# Nanobody mutations against a STAS domain-containing protein

Our target is a STAS domain-containing protein from an unclassified Neptuniibacter.

Target sequence: MMDANSVLAMPEELSIANVTEWQQKLGNYLNSVDSVVLDGAQLSRVDTAALQLLTAFCLKAQNLQKSVEWKNPSDSLVKTACQLGLEKTLSLKND

Starting nanobody, numbered sequentially along the chain: QVQLQESGGGLVQAGGSLRLSCAASGNIFGIVITGWYRQAPGKEREFVASITSGGGTNYADSVKGRFTISRDNAKNTVYLQMNSLKPEDTAVYYCAVWKLISEDGFSITEYWGQGTQVTVSS

Every structure and binding outcome here comes from prediction, with nothing measured experimentally.

## Trial 1: I108V

We begin with the binder carrying I108V, which is predicted to bind far less well than the parent sequence. Ile108, in CDR3, rests against Gln52, Thr55 and Ala56 on a target helix. Valine is just one methylene group smaller, yet the model can no longer place the binder reliably. That suggests this spot needs isoleucine's full reach.

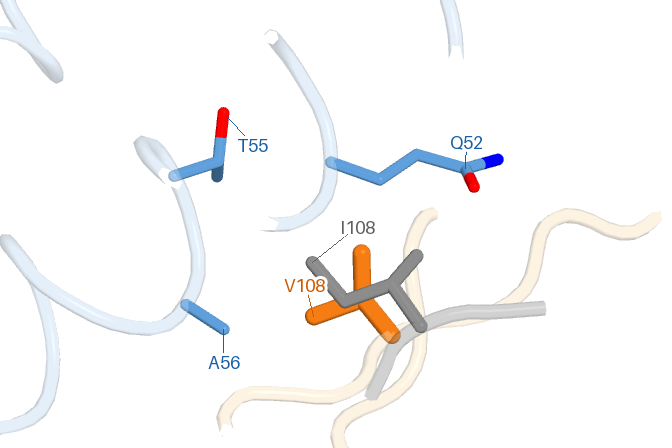
I108V beside target Gln52, Thr55 and Ala56, with the old side chain in gray, the new one in orange and target residues in blue. These views use one predicted model apiece and draw its polar contacts as dashes; the description keeps to bonds found in a majority of the models.

## Trial 2: V32G

For the V32G variant, the computed verdict is strongly detrimental. Val32, in CDR1, makes a hydrophobic contact with target Leu59, and with glycine no convincing complex emerges. Losing the side chain probably costs that contact and may also loosen the loop.

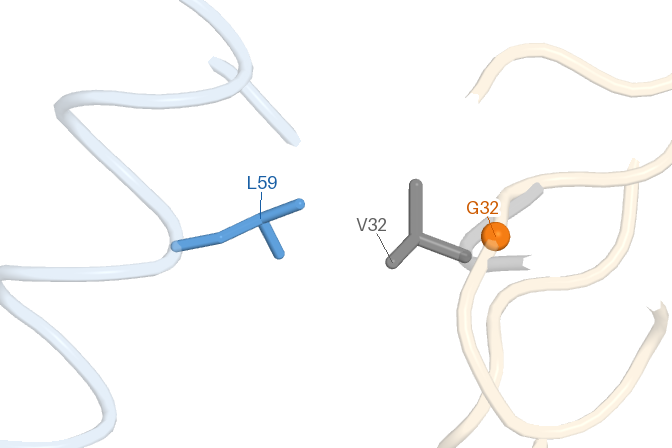
V32G near target Leu59, with the variant laid onto the earlier design's pose.

## Trial 3: F106L

As a result of F106L, predicted affinity rises. In CDR3, Phe106 spreads across target Gln23, Leu26, Gly27, Leu53, Ala56, Phe57 and Lys60. Leucine keeps only Gln23, Phe57 and Lys60, and binder Trp98 loses touch with target Gln52.

But notice the neighbors. Binder Asp104 and Ser107 now hydrogen-bond to target Gln23, and the Asp104 backbone bonds to target Lys60. The smaller side chain seems to let the loop settle where those bonds can form. We carry F106L forward.

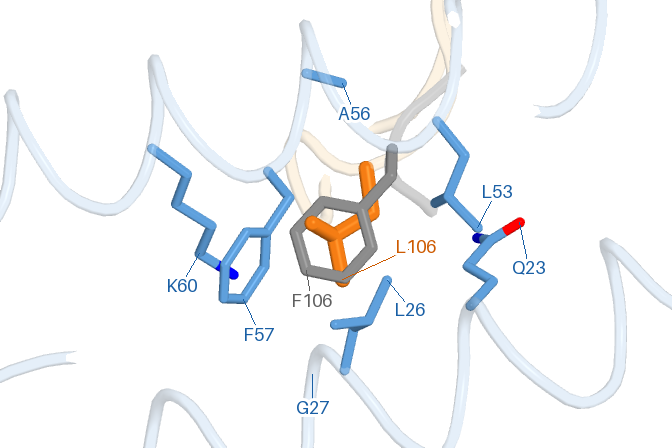
F106L among target Gln23, Leu26, Gly27, Leu53, Ala56, Phe57 and Lys60.

## Trial 4: T52S, L100A and L106F

For modelled binding, T52S, L100A and L106F together are very detrimental. In the parent sequence, CDR2's Thr52 grazes target Thr89, CDR3's Leu100 grazes target Ala56, and Leu106 holds the contacts we just saw. The variant has no dependable placement, and we cannot divide the blame between shrinking two side chains and restoring the ring.

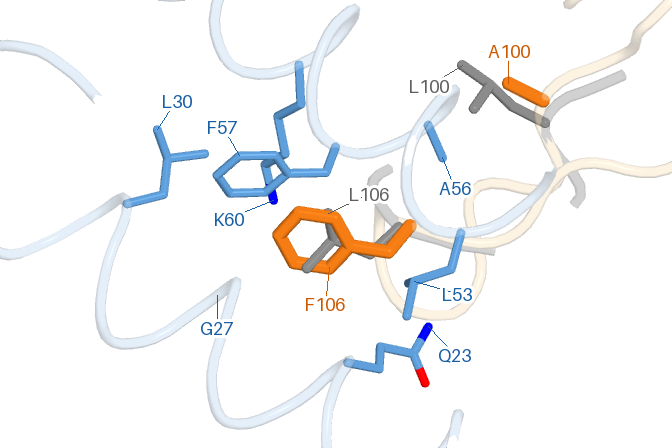
L106F and L100A with target Gln23, Gly27, Leu30, Leu53, Ala56, Phe57 and Lys60.

## Trial 5: N58D

For N58D, predicted binding is steady. Asn58, in CDR2, hydrogen-bonds to target Glu87 and the backbone of target Gly85, and leans on target Lys88. Aspartate keeps the Lys88 contact but trades the hydrogen bonds for a salt bridge to target Lys93. It looks like an even exchange, and the parent sequence stays.

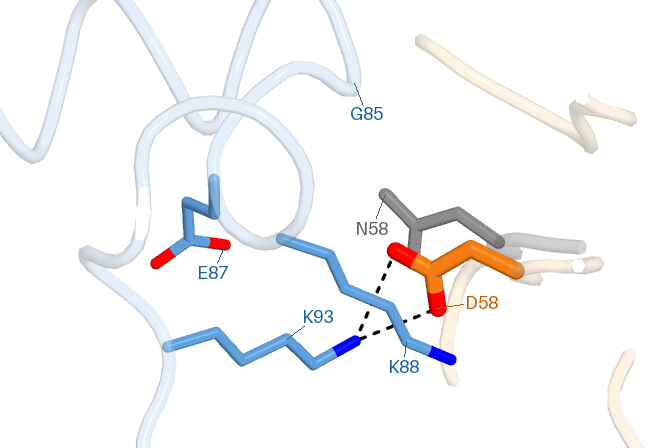
N58D with target Gly85, Glu87, Lys88 and Lys93.

## Trial 6: W98E

Now take the binder carrying W98E, which is expected to fall far short of the parent sequence. Trp98, in CDR3, has no consistent target contact in this parent, so lost contacts don't explain why the docking becomes uncertain. Perhaps the large ring supports the loop in a way that a charged glutamate cannot.

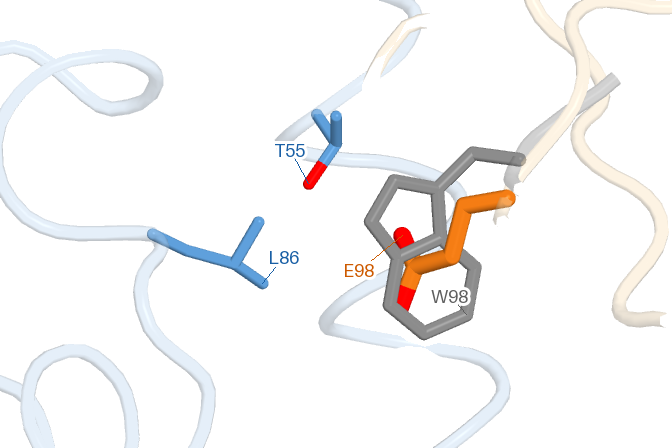
W98E near target Thr55 and Leu86.

## Trial 7: W98F

The computed verdict on W98F is strongly detrimental. Again there is no stable contact to lose, and again the model finds no trustworthy arrangement. In this parent sequence, being aromatic is apparently not enough, and tryptophan's size or shape may matter. We keep Trp98.

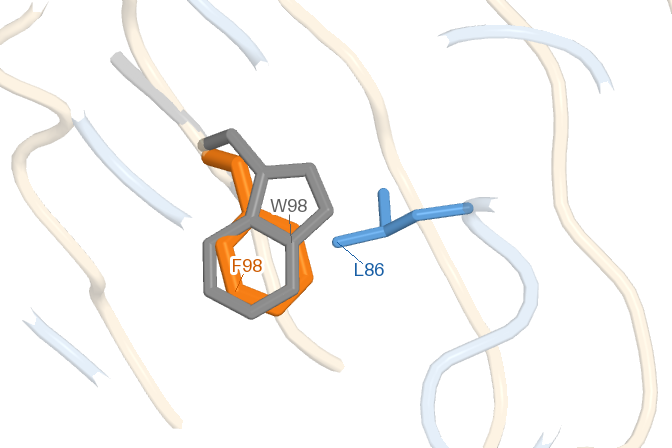
W98F near target Leu86, with the variant laid onto the earlier design's pose.

## Trial 8: E110I

With E110I, the binder gains predicted affinity. Glu110, in CDR3, only brushes target Thr48 and Gln52, whereas isoleucine sits firmly against Gln52. Binder Trp98 also engages target Gln52 and Thr55, and the backbone of binder Ile108 gains a hydrogen bond to Gln52. Replacing a charge with a branched hydrocarbon plausibly lets this stretch lie closer to the helix. E110I joins the parent sequence.

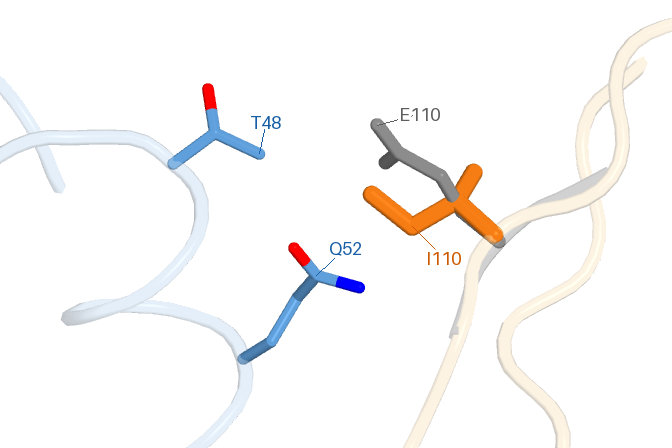
E110I beside target Thr48 and Gln52.

## Trial 9: T109P

For predicted binding, T109P is highly detrimental. Threonine and proline alike just skim target Gln52 from this CDR3 position, so look further along the loop. Binder Leu106 picks up target Leu53 and Ala56, but binder Asp104 and Ser107 lose their hydrogen bonds to target Gln23, and Asp104 loses its bond to target Lys60. Proline's constrained backbone likely pulls the loop out of position.

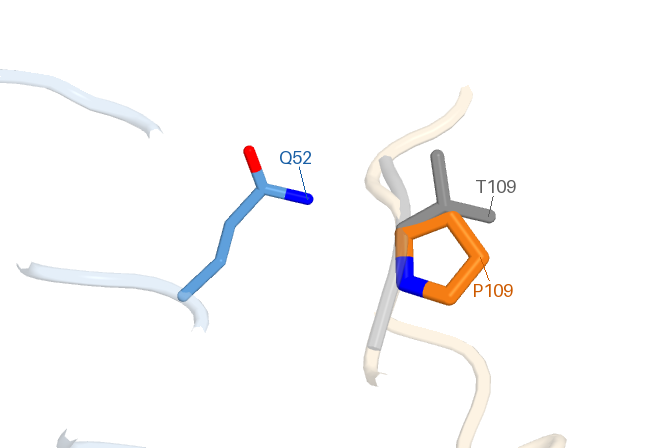
T109P beside target Gln52.

## Trial 10: W98F

For W98F in the current parent sequence, computed binding holds steady. Trp98 now touches target Gln52, Thr55, Leu84 and Leu86. Phenylalanine retains only Leu86, while binder Ile108 takes up the Thr55 contact.

Remember that this mutation was very costly in trial 7. The only difference is E110I, which may anchor the loop well enough to tolerate a smaller ring. With no gain, Trp98 stays.

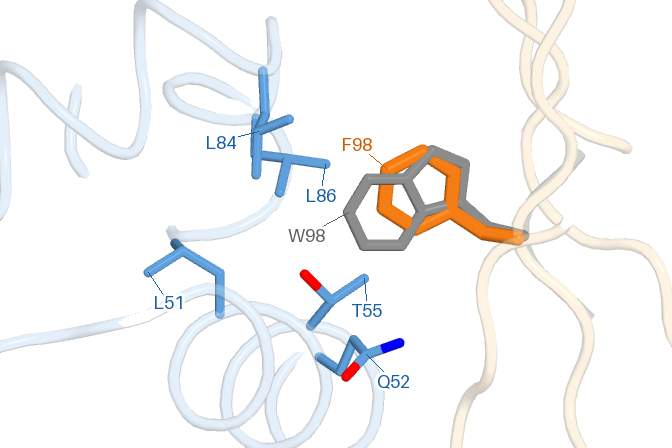
W98F with target Leu51, Gln52, Thr55, Leu84 and Leu86.

## Trial 11: T52K

Next comes the binder carrying T52K, predicted to match the parent sequence. Binder Thr52 has no lasting contact here, and the longer lysine reaches target Gln62 and Thr89 only lightly. Such glancing contact seems to add little, and we leave the mutation aside.

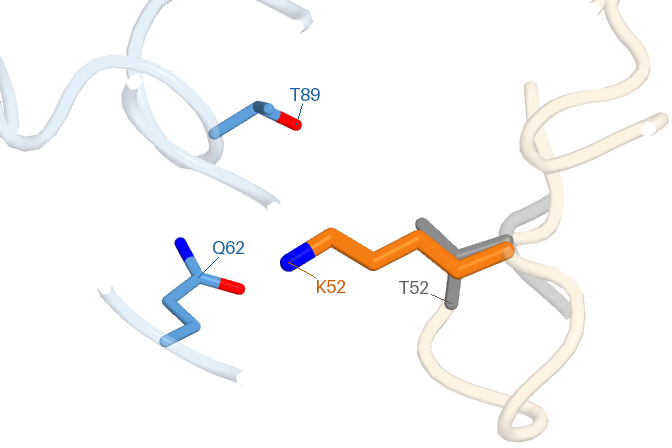
T52K near target Gln62 and Thr89.

## Trial 12: L106F

The modelled verdict on L106F alone is detrimental. Phenylalanine keeps leucine's contacts with target Gln23, Phe57 and Lys60, and adds Leu26, Gly27, Leu30, Leu53 and Ala56. Yet binder Asp104 loses its hydrogen bond to target Gln23, and binder Trp98 leaves target Thr55. As trial 3 suggested, the ring's wider footprint appears to come at its neighbors' expense. Leu106 stays.

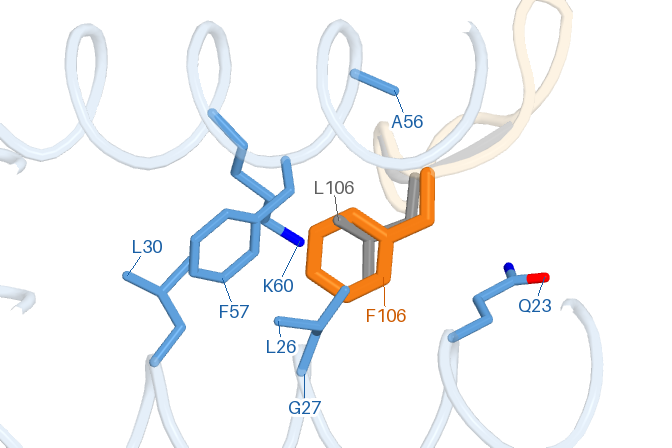
L106F among target Gln23, Leu26, Gly27, Leu30, Ala56, Phe57 and Lys60.

## Trial 13: T52K, N58D and L100I

As a result of T52K, N58D and L100I, expected affinity increases. Binder Lys52 now lies against target Thr89. Binder Asp58 gives up asparagine's hydrogen bonds to target Gly85 and Glu87 and forms a salt bridge with target Lys88. Binder Ile100 nestles against target Ala56, which leucine only grazed.

Can we credit Ile100? The other mutations were each neutral alone, but L100I is never isolated, so the gain may depend on the combination. We carry all three forward.

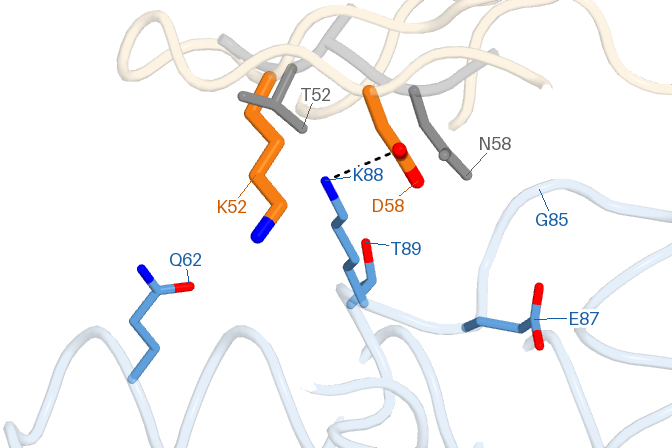
N58D and T52K with target Gln62, Gly85, Glu87, Lys88 and Thr89.

## Trial 14: D58N, W98F and L106P

For computed binding, D58N, W98F and L106P together are severely detrimental. Binder Asn58 exchanges the salt bridge to target Lys88 for a hydrogen bond to the target's Gly85 backbone. Binder Phe98 keeps only target Leu86, with binder Ile108 again picking up Thr55.

Binder Pro106 leaves leucine's site and just brushes target Val19. Binder Ile100 loses target Ala56, and binder Asp104 loses its bonds to target Gln23 and Lys60. A proline-distorted loop is a plausible cause, though this trial doesn't isolate it.

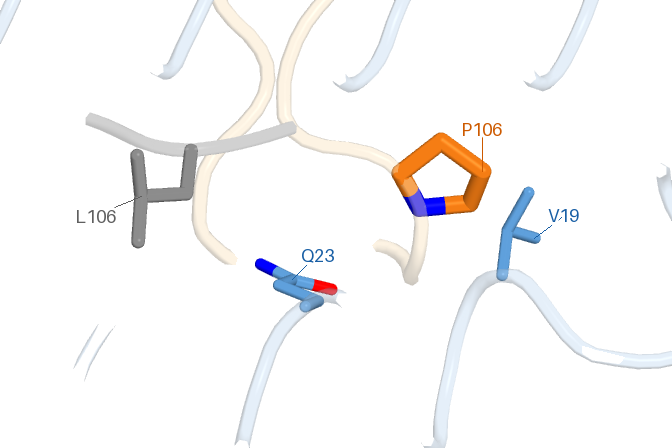
L106P with target Val19 and Gln23, with the old binder laid onto the new pose.

## Trial 15: K52T, W98L and I108F

For K52T, W98L and I108F, predicted binding is far lower. These mutations change the binder side chain touching target Thr89, remove the ring beside target Leu84 and Leu86, and add bulk against target Gln52 and Ala56. No reliable complex results. A poor fit along the helix is possible, but we cannot single out a mutation.

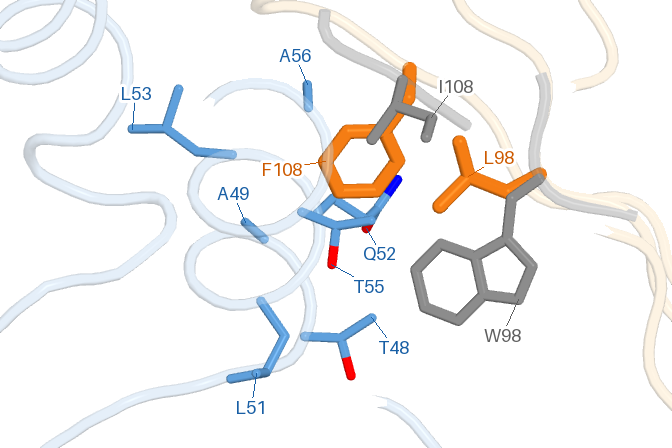
I108F and W98L with target Thr48, Ala49, Leu51, Gln52, Leu53, Thr55 and Ala56, with the variant laid onto the earlier design's pose.

## Trial 16: T109G

Here we have the binder carrying T109G, modelled to bind about as well as the parent sequence. Like threonine, glycine only skims target Gln52. The side chain seems dispensable, which supports the idea that proline's problem was its backbone. Thr109 stays.

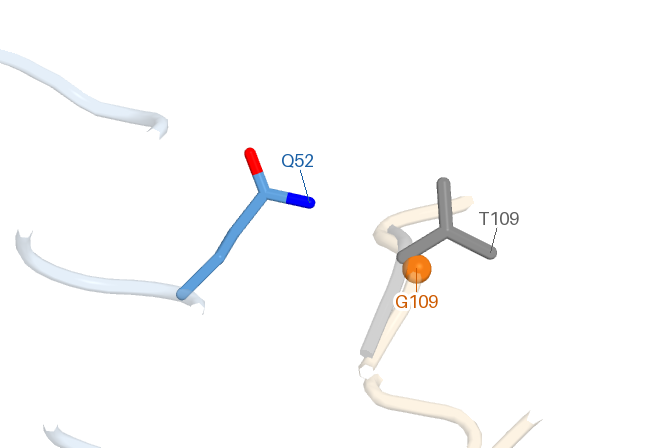
T109G beside target Gln52.

## Trial 17: I33T, D58N and I110L

The predicted verdict on I33T, D58N and I110L is strongly detrimental. In the parent sequence, CDR1's Ile33 lightly touches target Thr55, Leu59, Leu86 and Thr89. Binder Asp58 pairs with target Lys88, and binder Ile110 rests on target Gln52. The variant's placement is uncertain. A polar threonine may suit those target leucines poorly, but the effects are not separated.

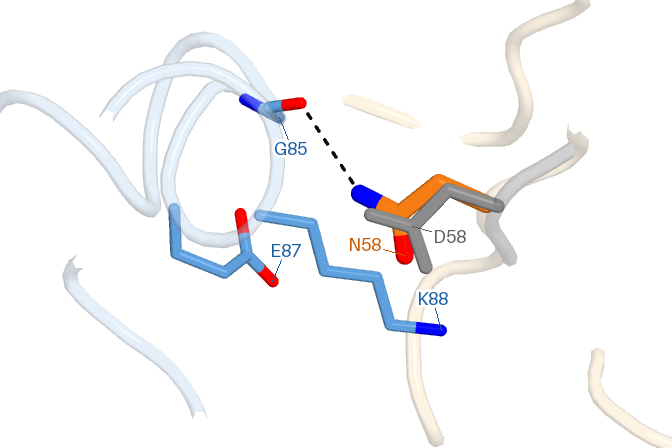
D58N with target Gly85, Glu87 and Lys88.

## Trial 18: W98F, S107L and I110L

With W98F, S107L and I110L, predicted affinity is neither gained nor lost. Binder Phe98 again keeps only target Leu86. Binder Leu107 replaces serine's hydrogen bond to target Gln23 with a packing contact, and binder Leu110 meets target Gln52 more lightly than isoleucine did. The thinner contacts don't explain the unchanged outcome, and the parent sequence stays.

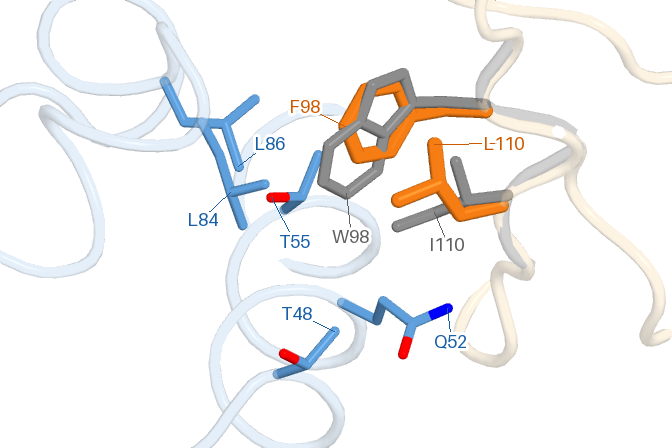
W98F and I110L with target Thr48, Gln52, Thr55, Leu84 and Leu86.

## What this target wants from a binder

The best design overall comes from trial 13 and carries T52K, N58D, L100I, F106L and E110I. It is predicted to bind far better than the start, with a confidently modelled interface.

Final sequence: QVQLQESGGGLVQAGGSLRLSCAASGNIFGIVITGWYRQAPGKEREFVASIKSGGGTDYADSVKGRFTISRDNAKNTVYLQMNSLKPEDTAVYYCAVWKIISEDGLSITIYWGQGTQVTVSS

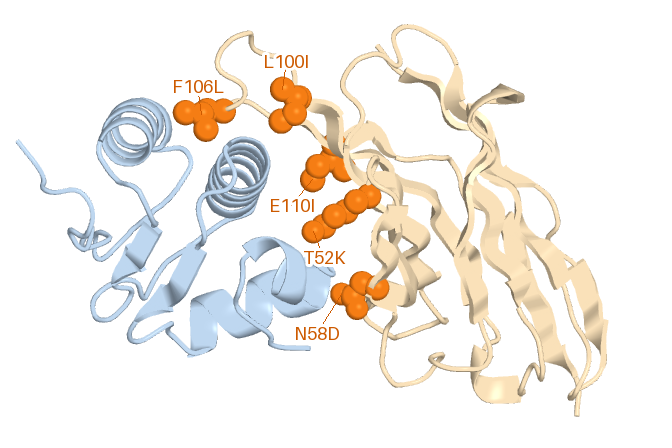
The whole final complex, with the target in pale blue, the binder in pale orange and side chains that differ from the start as orange spheres.

The predictions favor a CDR3 that lays hydrophobic side chains along the target helix bearing Gln52, Thr55 and Ala56. That means isoleucine at binder positions 108 and 110, with Ile100 supported as part of a combination. At binder position 98, tryptophan is the safest choice, reaching across to target Leu84 and Leu86. Phenylalanine is tolerated there only in designs that have already replaced Glu110.

At binder position 106, they favor leucine over phenylalanine, apparently because it lets the loop hydrogen-bond to target Gln23 and Lys60. Binder Asp104 supplies such bonds, helped by Ser107, which appears replaceable.

Outside CDR3, the favored design keeps Val32 against target Leu59. Its framework residues Tyr37 and Phe47 sit against target Leu84, with Tyr37 also bonding to that residue's backbone, though neither is tested by mutation. In CDR2, Lys52 meets target Thr89 and Asp58 pairs with target Lys88, but neither helps alone.

The predictions argue against trimming binder Val32 or Ile108, putting glutamate at binder position 98 or 110, and placing proline at 109 or possibly 106. Above all, they favor side chains that let the whole loop fit, even when a larger one would touch more of the target.